The target here is a putative transcription regulator containing a helix-turn-helix (HTH) domain, and the binder is a nanobody, a single antibody domain that usually grips with three loops.

Target sequence: MATRTAPLTRYMELVAAFPLRPLRSEAQLDRAIKVVDGLIDQAKRTKDEEDYLDVLGTLIEGYEEVHHPMGEVSGIGMLIHLMEARGVNQAGVSQGASLPLSTVSEILAGKRKLNVKHIKALSRFFKVAPGLFIDQQ

Starting nanobody: QVQLVESGGGLVRTGGSLRLSCAASGSGVRIYRAKWYRQAPGLQREWIATINRDGSVEYASSVEGRFTGSRENEETVYLYLNNLEPEDTAVYYCEVVLRPSFKSYWGQGTQVTVSS

Computed backbone of the complex, before any changes:
């Protein structure tokens, strides 16, 4: 052996404390989130810590895309907010964005997903960035 | 190429209100957690609120009860400033952690000025 008990690198310390394996349960996700939160709460991070976060973040994203898919209703809150802020009802959105009233009603009720066509129309009507709606997929 | 756009600052009288916003733009970016800070001239930057991934909000004691943070969606957070006092005059900054990379990004800051 080159060393008796060589100190672990910071990267390997993190791996030993929470191994980088696929997440298979909500309990594992919750633990992973606590690890992430601990690292991002530090004022500074080493390169090893950044590398560990990068891989852990990828694992978390993979789990959430399967078990908590983004956004079938997440963009509805923004649409409602803009309607309230601008004093515009469903009919006004339908006319202004050139979308059928039934489409607007179904989106607000969560019965229809926002698609790229809807997002472009709504973002143009409200004069906001399309990204405010994108996570409806 | 992530961009943060802060807005809503301005000049307001004592007792007035403002809404600050912080919006992340870029392909596929989502706010994991946001923090609001402020910095008055000659002072250290002060943490004022944390908007967690679940939408819960924690506040510094100096602003609790007067300021309200909220998550509007995956890309936008707000900070409502109510009952403003001259000592709230500062540049307000948002810091967001974006997923999936969990890297931090800072906005440019927006000036809030409270006149007596």
């Amino acid at each position: 052996m080159a060393t008796r008990t060589a100190p672990l690198t910071r990267y390997m310390e993190l791996v030993a404390a929470f191994p980088l394996r696929p997440l298979r349960s909500e309990a594992q996700l919750d633990r992973a989130i606590k690890v992430v939160d601990g690292l991002i709460d530090q004022a500074k991070r080493t390169k090893d810590e950044e590398d560990y976060l990068d891989v852990l973040g990828t694992l978390i994203e993979g789990y959430e895309e399967v078990h908590h898919p983004m956004g079938e209703v997440s963009g509805i809150g923004m649409l409602i907010h803009l309607m309230e802020a601008r004093g515009v009802n469903q009919a006004g959105v339908s006319q202004g964005a050139s979308l059928p009233l039934s489409t607007v009603s179904e989106i607000l009720a969560g019965k229809r997903k926002l698609n790229v066509k809807h997002i472009k129309a709504l973002s143009r009507f409200f004069k906001v960035a399309p990204g405010l709606f994108i996570d409806q997929q | 190429q992530v961009q943060l756009v802060e807005s809503g600052g301005g000049l307001v009288r004592t007792g007035g209100s403002l809404r600050l916003s912080c919006a992340a733009s870029g392909s596929g970016v989502r706010i994991y957690r946001a923090k609001w800070y402020r910095q008055a001239p000659g002072l250290q930057r002060e943490w004022i609120a944390t908007i967690n991934r679940d939408g819960s909000v924690e506040y510094a004691s100096s602003v609790e009860g007067r300021f309200t943070g909220s998550r509007e969606n995956e890309e936008t957070v707000y900070l409502y400033l109510n009952n403003l006092e001259p000592e709230d005059t500062a540049v307000y900054y948002c810091e967001v952690v974006l997923r999936p990379s969990f890297k931090s990004y800072w906005g440019q800051g927006t000036q809030v000025t409270v006149s007596s």

Residues are numbered sequentially along each chain as shown. Structures and outcomes alike were computed, not measured: each effect came from comparing how a structure prediction model scored the interfaces. Whether any of these designs really binds is unknown.

In its modelled pose, the starting design sat on a largely helical surface where greasy residues (Ile33, Val36, Ile40) mingled with acids (Asp37, Asp41, Glu61, Glu64). The binder's first loop did much of the work. Its Arg30 paired with the target's Glu61 and rested on Met70, Tyr32 lay across Ile33, Val36 and Ile40 while hydrogen-bonding to Asp37, and Arg33 paired with Asp41. From the second loop, Arg53 touched Ile33. From the third, Arg99 paired with Glu61 and Glu64, and Phe102 nestled against Val36 and Gly57. This was the first working design, the one each mutant was built on until another replaced it.

The first mutant combined Gly28 to Ser, Arg99 to Asp and Phe102 to Leu. Gly28, in the first loop, had no steady contact. Arg99 held its two glutamates, and Phe102 covered Val36 and Gly57.

Judged against the working design, the trio was predicted to confer diminished binding to the target, so it was not kept. The model gave no reliable placement, so no new contacts could be read. Asp99 would have put a negative charge where the target is already acidic, a likely part of the problem, though the three mutations were never separated.

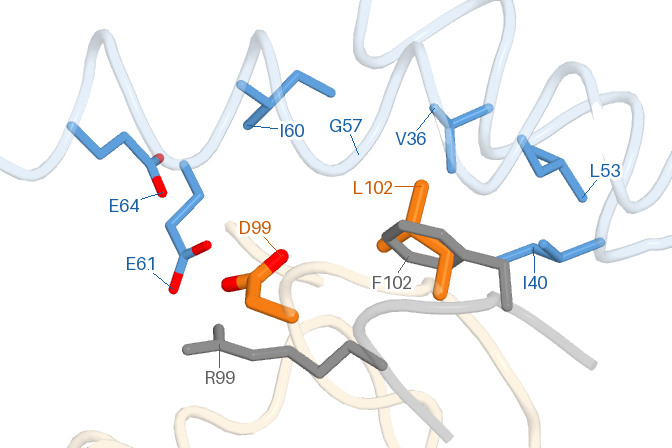
Arg99 to Asp and Phe102 to Leu near the target's Glu61, Glu64, Val36 and Gly57, with old side chains gray, new ones orange and target residues blue. In every panel, a dashed line is a polar contact in that particular model; a bond that most other predictions lack is treated as absent in the text.

The next mutant carried Tyr32 to Asn alone. Tyr32 offered both a broad ring for Ile33, Val36 and Ile40 and a hydrogen bond to Asp37. Asparagine is smaller and polar.

Tyr32 to Asn probably made no difference to binding, according to the prediction, and the working design stayed as it was. Asn32 kept the bond to Asp37 but lost the greasy contacts, and the binder shifted. Arg30 and Arg99 lost their pairing with Glu61, while the framework's Val5 and Ser7 gained contacts with Leu82 and Ala85. Those gains may have offset the losses.

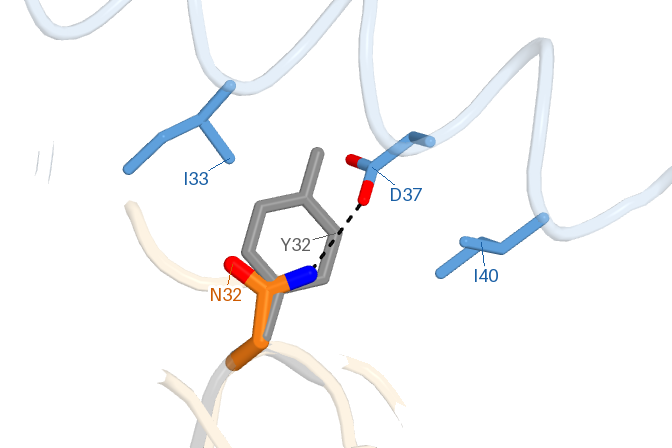
Tyr32 to Asn beside the target's Ile33, Asp37 and Ile40, with the old binder laid onto the new pose.

Asn32 returned in a mutant that also had Val29 to Asp and Lys35 to His. Val29 had no steady contact with the target, and Lys35 only grazed Asp41.

Per the model, this combination probably lowered affinity for the target, and it was dropped. No dependable pose emerged. Since Asn32 alone had been roughly neutral, the added pair probably mattered. Asp29 brought another negative charge towards an acidic surface, but its share cannot be told from that of His35.

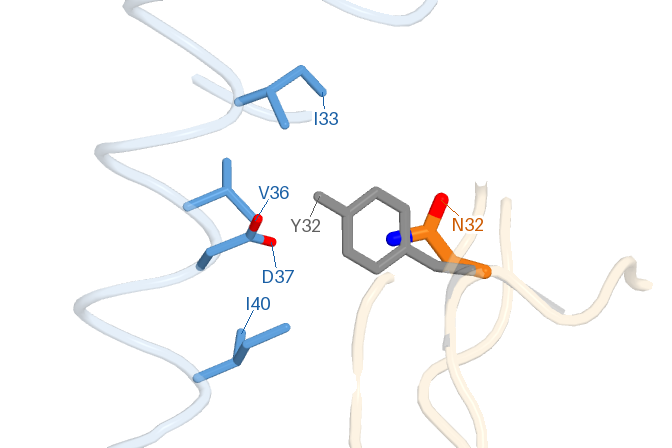
Tyr32 to Asn beside the target's Ile33, Val36, Asp37 and Ile40, with the mutant laid onto the earlier design's pose.

Then came Phe102 to Val by itself. The aromatic ring of Phe102 rested on the target's Val36 and Gly57, and valine is also greasy but much smaller.

The predicted effect of Phe102 to Val on binding was negative, so Phe102 remained. The mutant's placement was too uncertain to show what Val102 touched. Valine probably had too little bulk to cover the same patch.

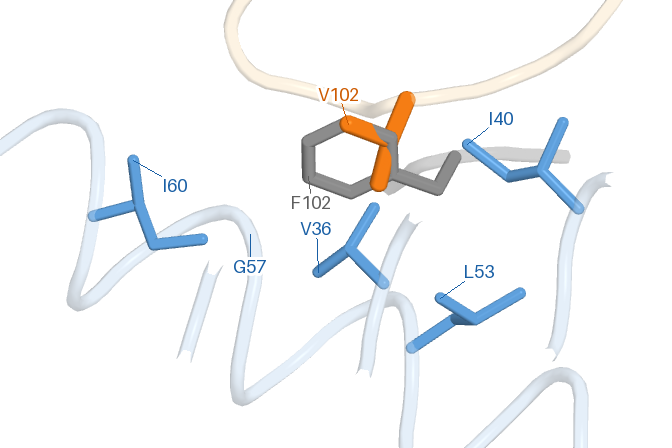
Phe102 to Val near the target's Val36, Leu53 and Gly57.

Position 32 was revisited with Tyr32 to Glu. The tyrosine still spanned Ile33, Val36 and Ile40 and bonded to Asp37, whereas glutamate is charged and lacks a ring.

Introducing Tyr32 to Glu into the binder was predicted to decrease its affinity for the target, and the tyrosine stayed. The model could not settle on a pose. A negative side chain facing Asp37 would be expected to repel it, a penalty that the neutral Asn32 avoided.

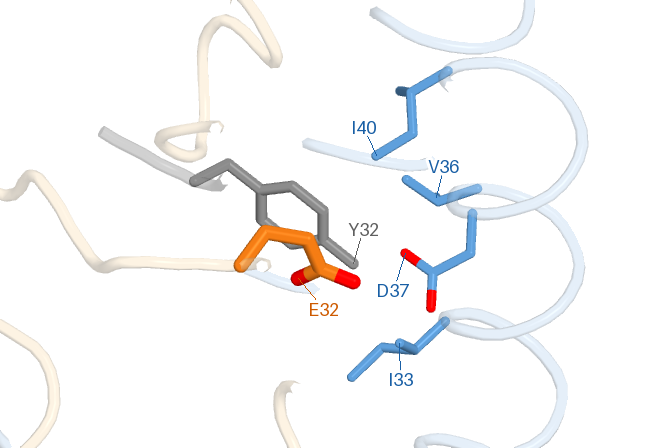
Tyr32 to Glu facing the target's Ile33, Val36, Asp37 and Ile40.

Attention moved next to Arg33 to Gly. Arg33 paired with the target's Asp41 and lay along Ile40, while glycine has no side chain to do either.

Judged against the working design, Arg33 to Gly was predicted to confer diminished binding to the target, and it was not carried forward. The new pose was unreliable. Losing both the charge and the bulk is the plain explanation.

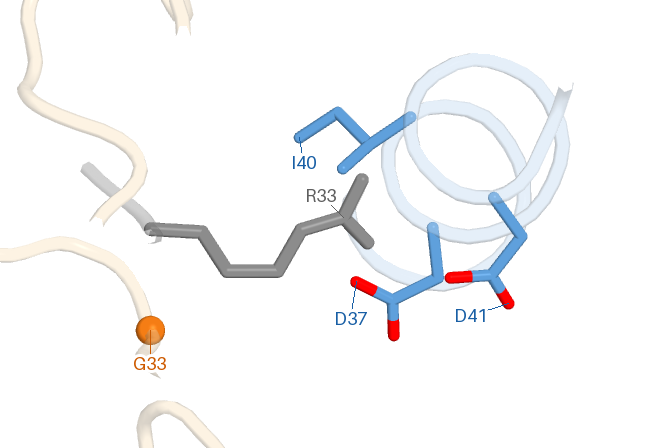
Arg33 to Gly near the target's Asp37, Ile40 and Asp41.

The same arginine was then replaced by a large aromatic residue, Arg33 to Tyr. Tyrosine could plausibly cover Ile40, but it carries no positive charge for Asp41.

By the model's estimate, Arg33 to Tyr probably impaired binding, so Arg33 was retained. Again the placement could not be trusted. Bulk without charge seems not to have been enough.

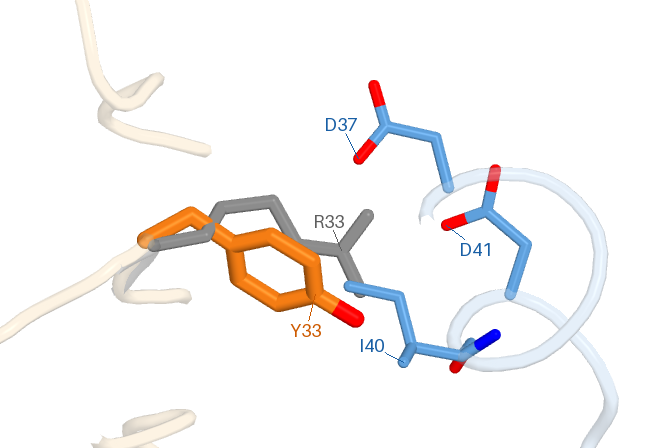
Arg33 to Tyr near the target's Asp37, Ile40 and Asp41, with the mutant laid onto the earlier design's pose.

The following mutant joined Arg30 to Ser, Tyr32 to Met and Arg53 to Met. Arg30 paired with Glu61 and touched Met70, Tyr32 bridged greasy and acidic residues, and Arg53 lay against Ile33.

Per the model, the three together probably lowered affinity for the target, and none was kept. No firm pose was available. Ser30 gave up a positive charge and Met32 a polar group, either of which could have hurt, but the combination does not say which did.

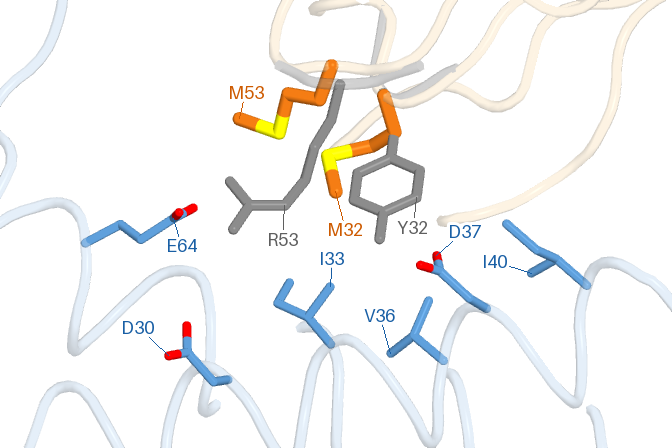
Tyr32 to Met and Arg53 to Met near the target's Ile33, Asp37 and Glu64, with the mutant laid onto the earlier design's pose.

Arg53 to Met was next made alone. In the working design, Arg53 touched only Ile33, a greasy neighbour that made no use of its charge. Methionine is flexible and nonpolar.

The predicted effect of Arg53 to Met on binding was positive, and Met53 entered the working design. It rested on both Ile33 and Glu64. The binder shifted, and Arg33 now paired with Asp37 as well as Asp41. A nonpolar side chain probably suits Ile33 better than a charged one.

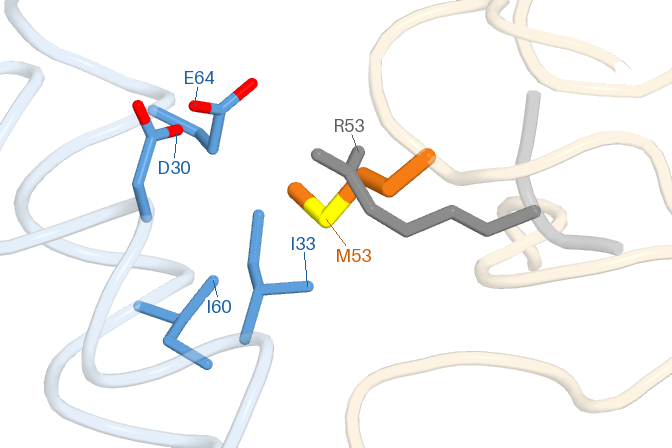
Arg53 to Met near the target's Ile33 and Glu64.

On this new background, a mutant combined Val29 to Ser, Arg30 to Tyr and Tyr32 to Asn. Val29 still had no steady contact, and Arg30 now only brushed Glu61 and Glu65. Tyr32 bonded to Asp37 and to the backbone of Ile33, and covered Val36 and Ile40.

Introducing these three mutations into the binder was predicted to decrease its affinity for the target by a large margin, and they were discarded. The model offered no clear pose. Asn32 would have sacrificed the aromatic cover and Tyr30 a positive charge, but the blame cannot be divided.

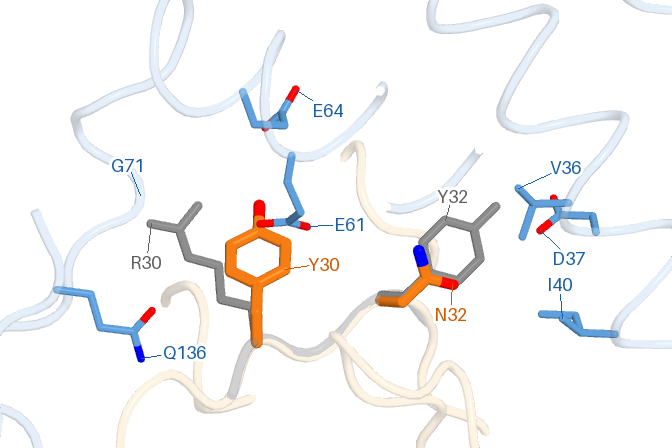
Arg30 to Tyr and Tyr32 to Asn near the target's Val36, Asp37, Ile40 and Glu61, with the mutant laid onto the earlier design's pose.

Another triple mutant held Arg30 to Ser, Tyr32 to Lys and Pro100 to Ser. Pro100, in the third loop, lay against Gly57 and Glu61. Lysine at 32 might attract Asp37, but it has no ring.

Judged against the working design, this set was predicted to confer greatly diminished binding to the target, and nothing was carried over. The pose was again unresolved. Lys32 probably could not replace the aromatic contacts with Val36 and Ile40, though Ser30 and Ser100 may have contributed.

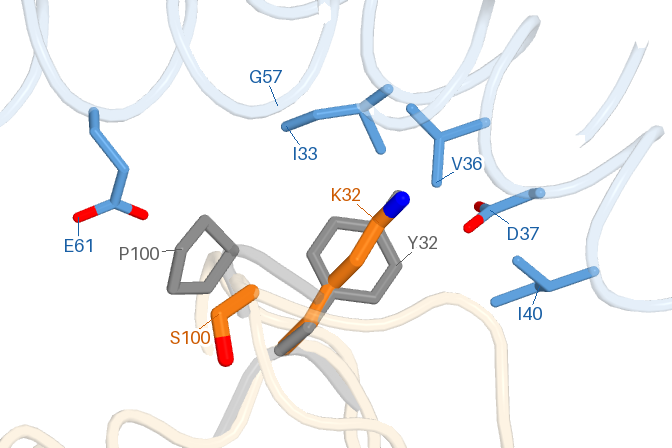
Tyr32 to Lys and Pro100 to Ser near the target's Ile33, Asp37, Gly57 and Glu61, with the mutant laid onto the earlier design's pose.

The third loop was then altered through Pro100 to Leu and Phe102 to Ile, alongside Gly28 to Gln in the first. Phe102 now reached Val36, Ile40, Leu53 and Gly57, Pro100 touched Gly57 and Glu61, and Gly28 remained clear of steady contact.

Together, these mutations probably impaired binding severely, the model predicted, and the working design was unchanged. Without a credible pose, the contacts do not explain the size of the drop. All three replacements differ in shape from the originals, and no single one can be blamed.

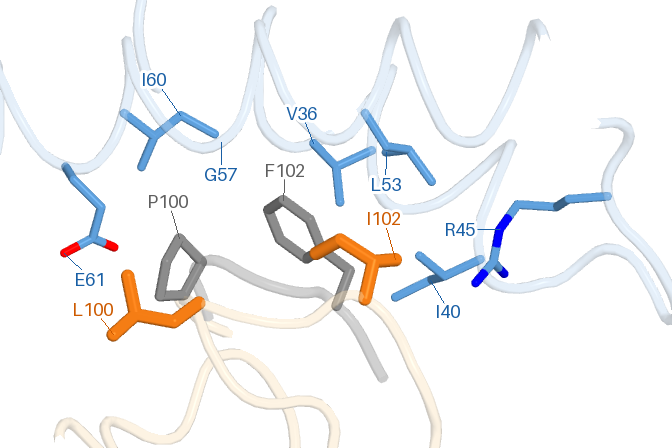
Pro100 to Leu and Phe102 to Ile near the target's Val36, Leu53, Gly57 and Glu61, with the mutant laid onto the earlier design's pose.

Leu100 appeared again with Val29 to Thr and Arg33 to Gln. At this stage Arg33 paired with both Asp37 and Asp41 and lay along Ile40. Glutamine is polar but uncharged.

Per the model, this trio probably lowered affinity for the target sharply, and it was rejected. No convincing pose was found. Losing the positive charge between two aspartates is a likely contributor, though Leu100 and Thr29 were present too.

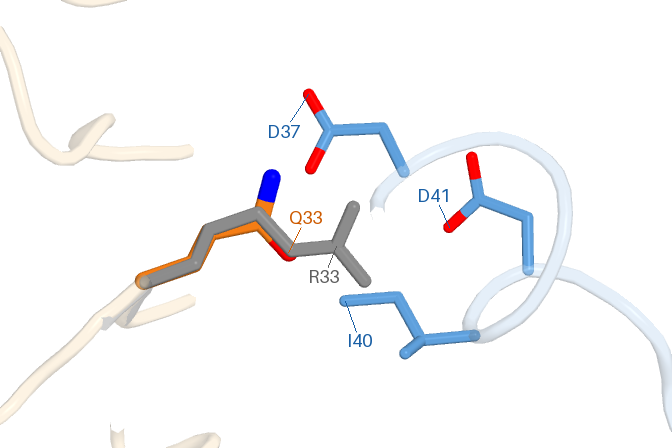
Arg33 to Gln near the target's Asp37, Ile40 and Asp41, with the mutant laid onto the earlier design's pose.

The next mutant brought Met53 to Leu, Glu58 to Thr and Phe102 to Leu. Met53 rested on Ile33 and Glu64, Glu58 in the second loop had no steady contact, and Phe102 covered its four-residue patch.

The predicted effect of the three mutations on binding was positive, and all of them joined the working design. Leu53 kept both of Met53's contacts, Thr58 still touched nothing steadily, and Leu102 kept Val36, Leu53 and Gly57 but not Ile40. These contacts do not account for the gain, and it cannot be assigned to any one mutation.

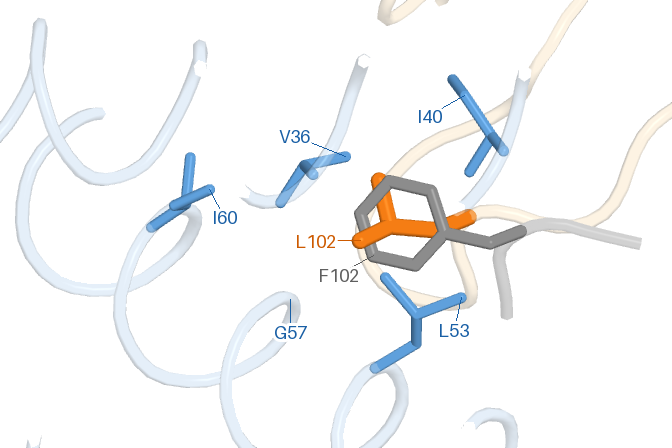
Phe102 to Leu near the target's Val36, Ile40, Leu53 and Gly57.

Arg99 to Leu followed as a single mutation. Arg99 still paired with the target's Glu61, so leucine would give up a charge pair for greasy contact.

Introducing Arg99 to Leu into the binder was predicted to increase its affinity for the target by a large margin, and Leu99 was adopted. It settled against Gly57, Ile60 and Glu61. The pose shifted, Arg30 gained contact with Glu64 and a hydrogen bond to the backbone of His68, and the framework's Glu74 came close to Glu64, a like-charge clash. Better nonpolar cover near Ile60 probably outweighed the lost charge pair.

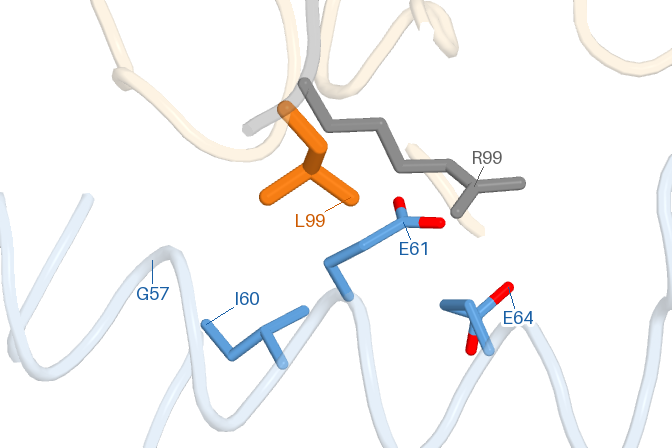
Arg99 to Leu near the target's Gly57, Ile60, Glu61 and Glu64.

Arg33 to Tyr was tested once more, now on the changed background. Arg33 was paired with Asp37 and Asp41 and still lay against Ile40.

Judged against the working design, Arg33 to Tyr was predicted to confer diminished binding to the target, so the arginine stayed. This time the pose was readable: Tyr33 kept Ile40 but lost both aspartate pairings. That fits the earlier failures here, in which the positive charge was also removed.

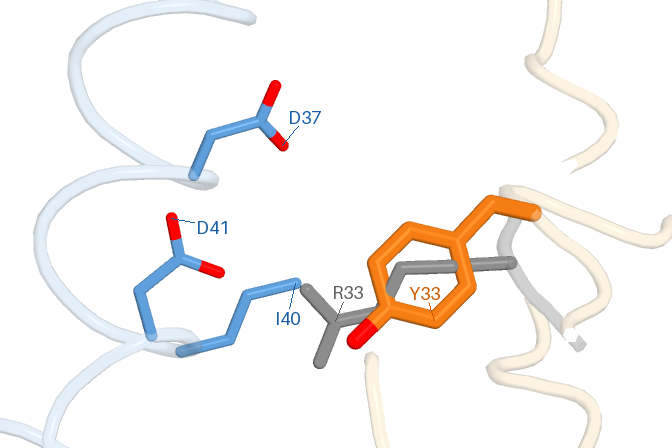
Arg33 to Tyr near the target's Asp37, Ile40 and Asp41.

The overall best was therefore the design carrying Leu53, Thr58, Leu99 and Leu102, predicted to bind far better than the start.

Final nanobody: QVQLVESGGGLVRTGGSLRLSCAASGSGVRIYRAKWYRQAPGLQREWIATINLDGSVTYASSVEGRFTGSRENEETVYLYLNNLEPEDTAVYYCEVVLLPSLKSYWGQGTQVTVSS

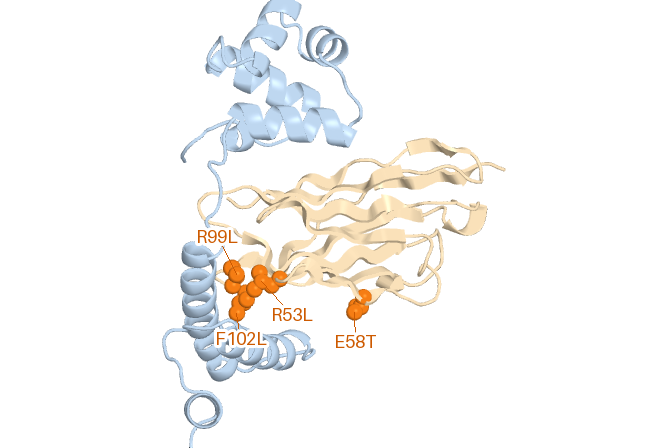
The whole final complex, with the target pale blue, the binder pale orange and the side chains that differ from the start shown as orange spheres.

What the predictions favor is a binder that matches greasy side chains to the target's greasy patches and saves positive charge for its acids. Arg33 is the clearest charged anchor: it pairs with Asp37 and Asp41, and every replacement tried fared worse, though glutamine came only in company. Arg30 also faces acids, Glu61 and Glu65, and is worth keeping, but its replacements were never tested alone. At position 32, tyrosine serves both Asp37 and the greasy residues around it. Asparagine alone was about neutral, while glutamate was unfavorable.

Position 53 favors a medium-sized nonpolar side chain against Ile33. Methionine earned that on its own, and leucine was accepted alongside other changes. Position 99 favors leucine against Gly57 and Ile60, while aspartate there appeared only in a losing combination. Position 102 needs enough greasy bulk for Val36 and Gly57. Valine fell short, and leucine succeeded only within a winning set, so its own share is unknown. Pro100 is best left alone for now, since its replacements failed only in groups.

Above all, the predictions advise against adding negative charge facing this acidic surface, removing Arg33's charge, or keeping a charged side chain where a greasy one fits better.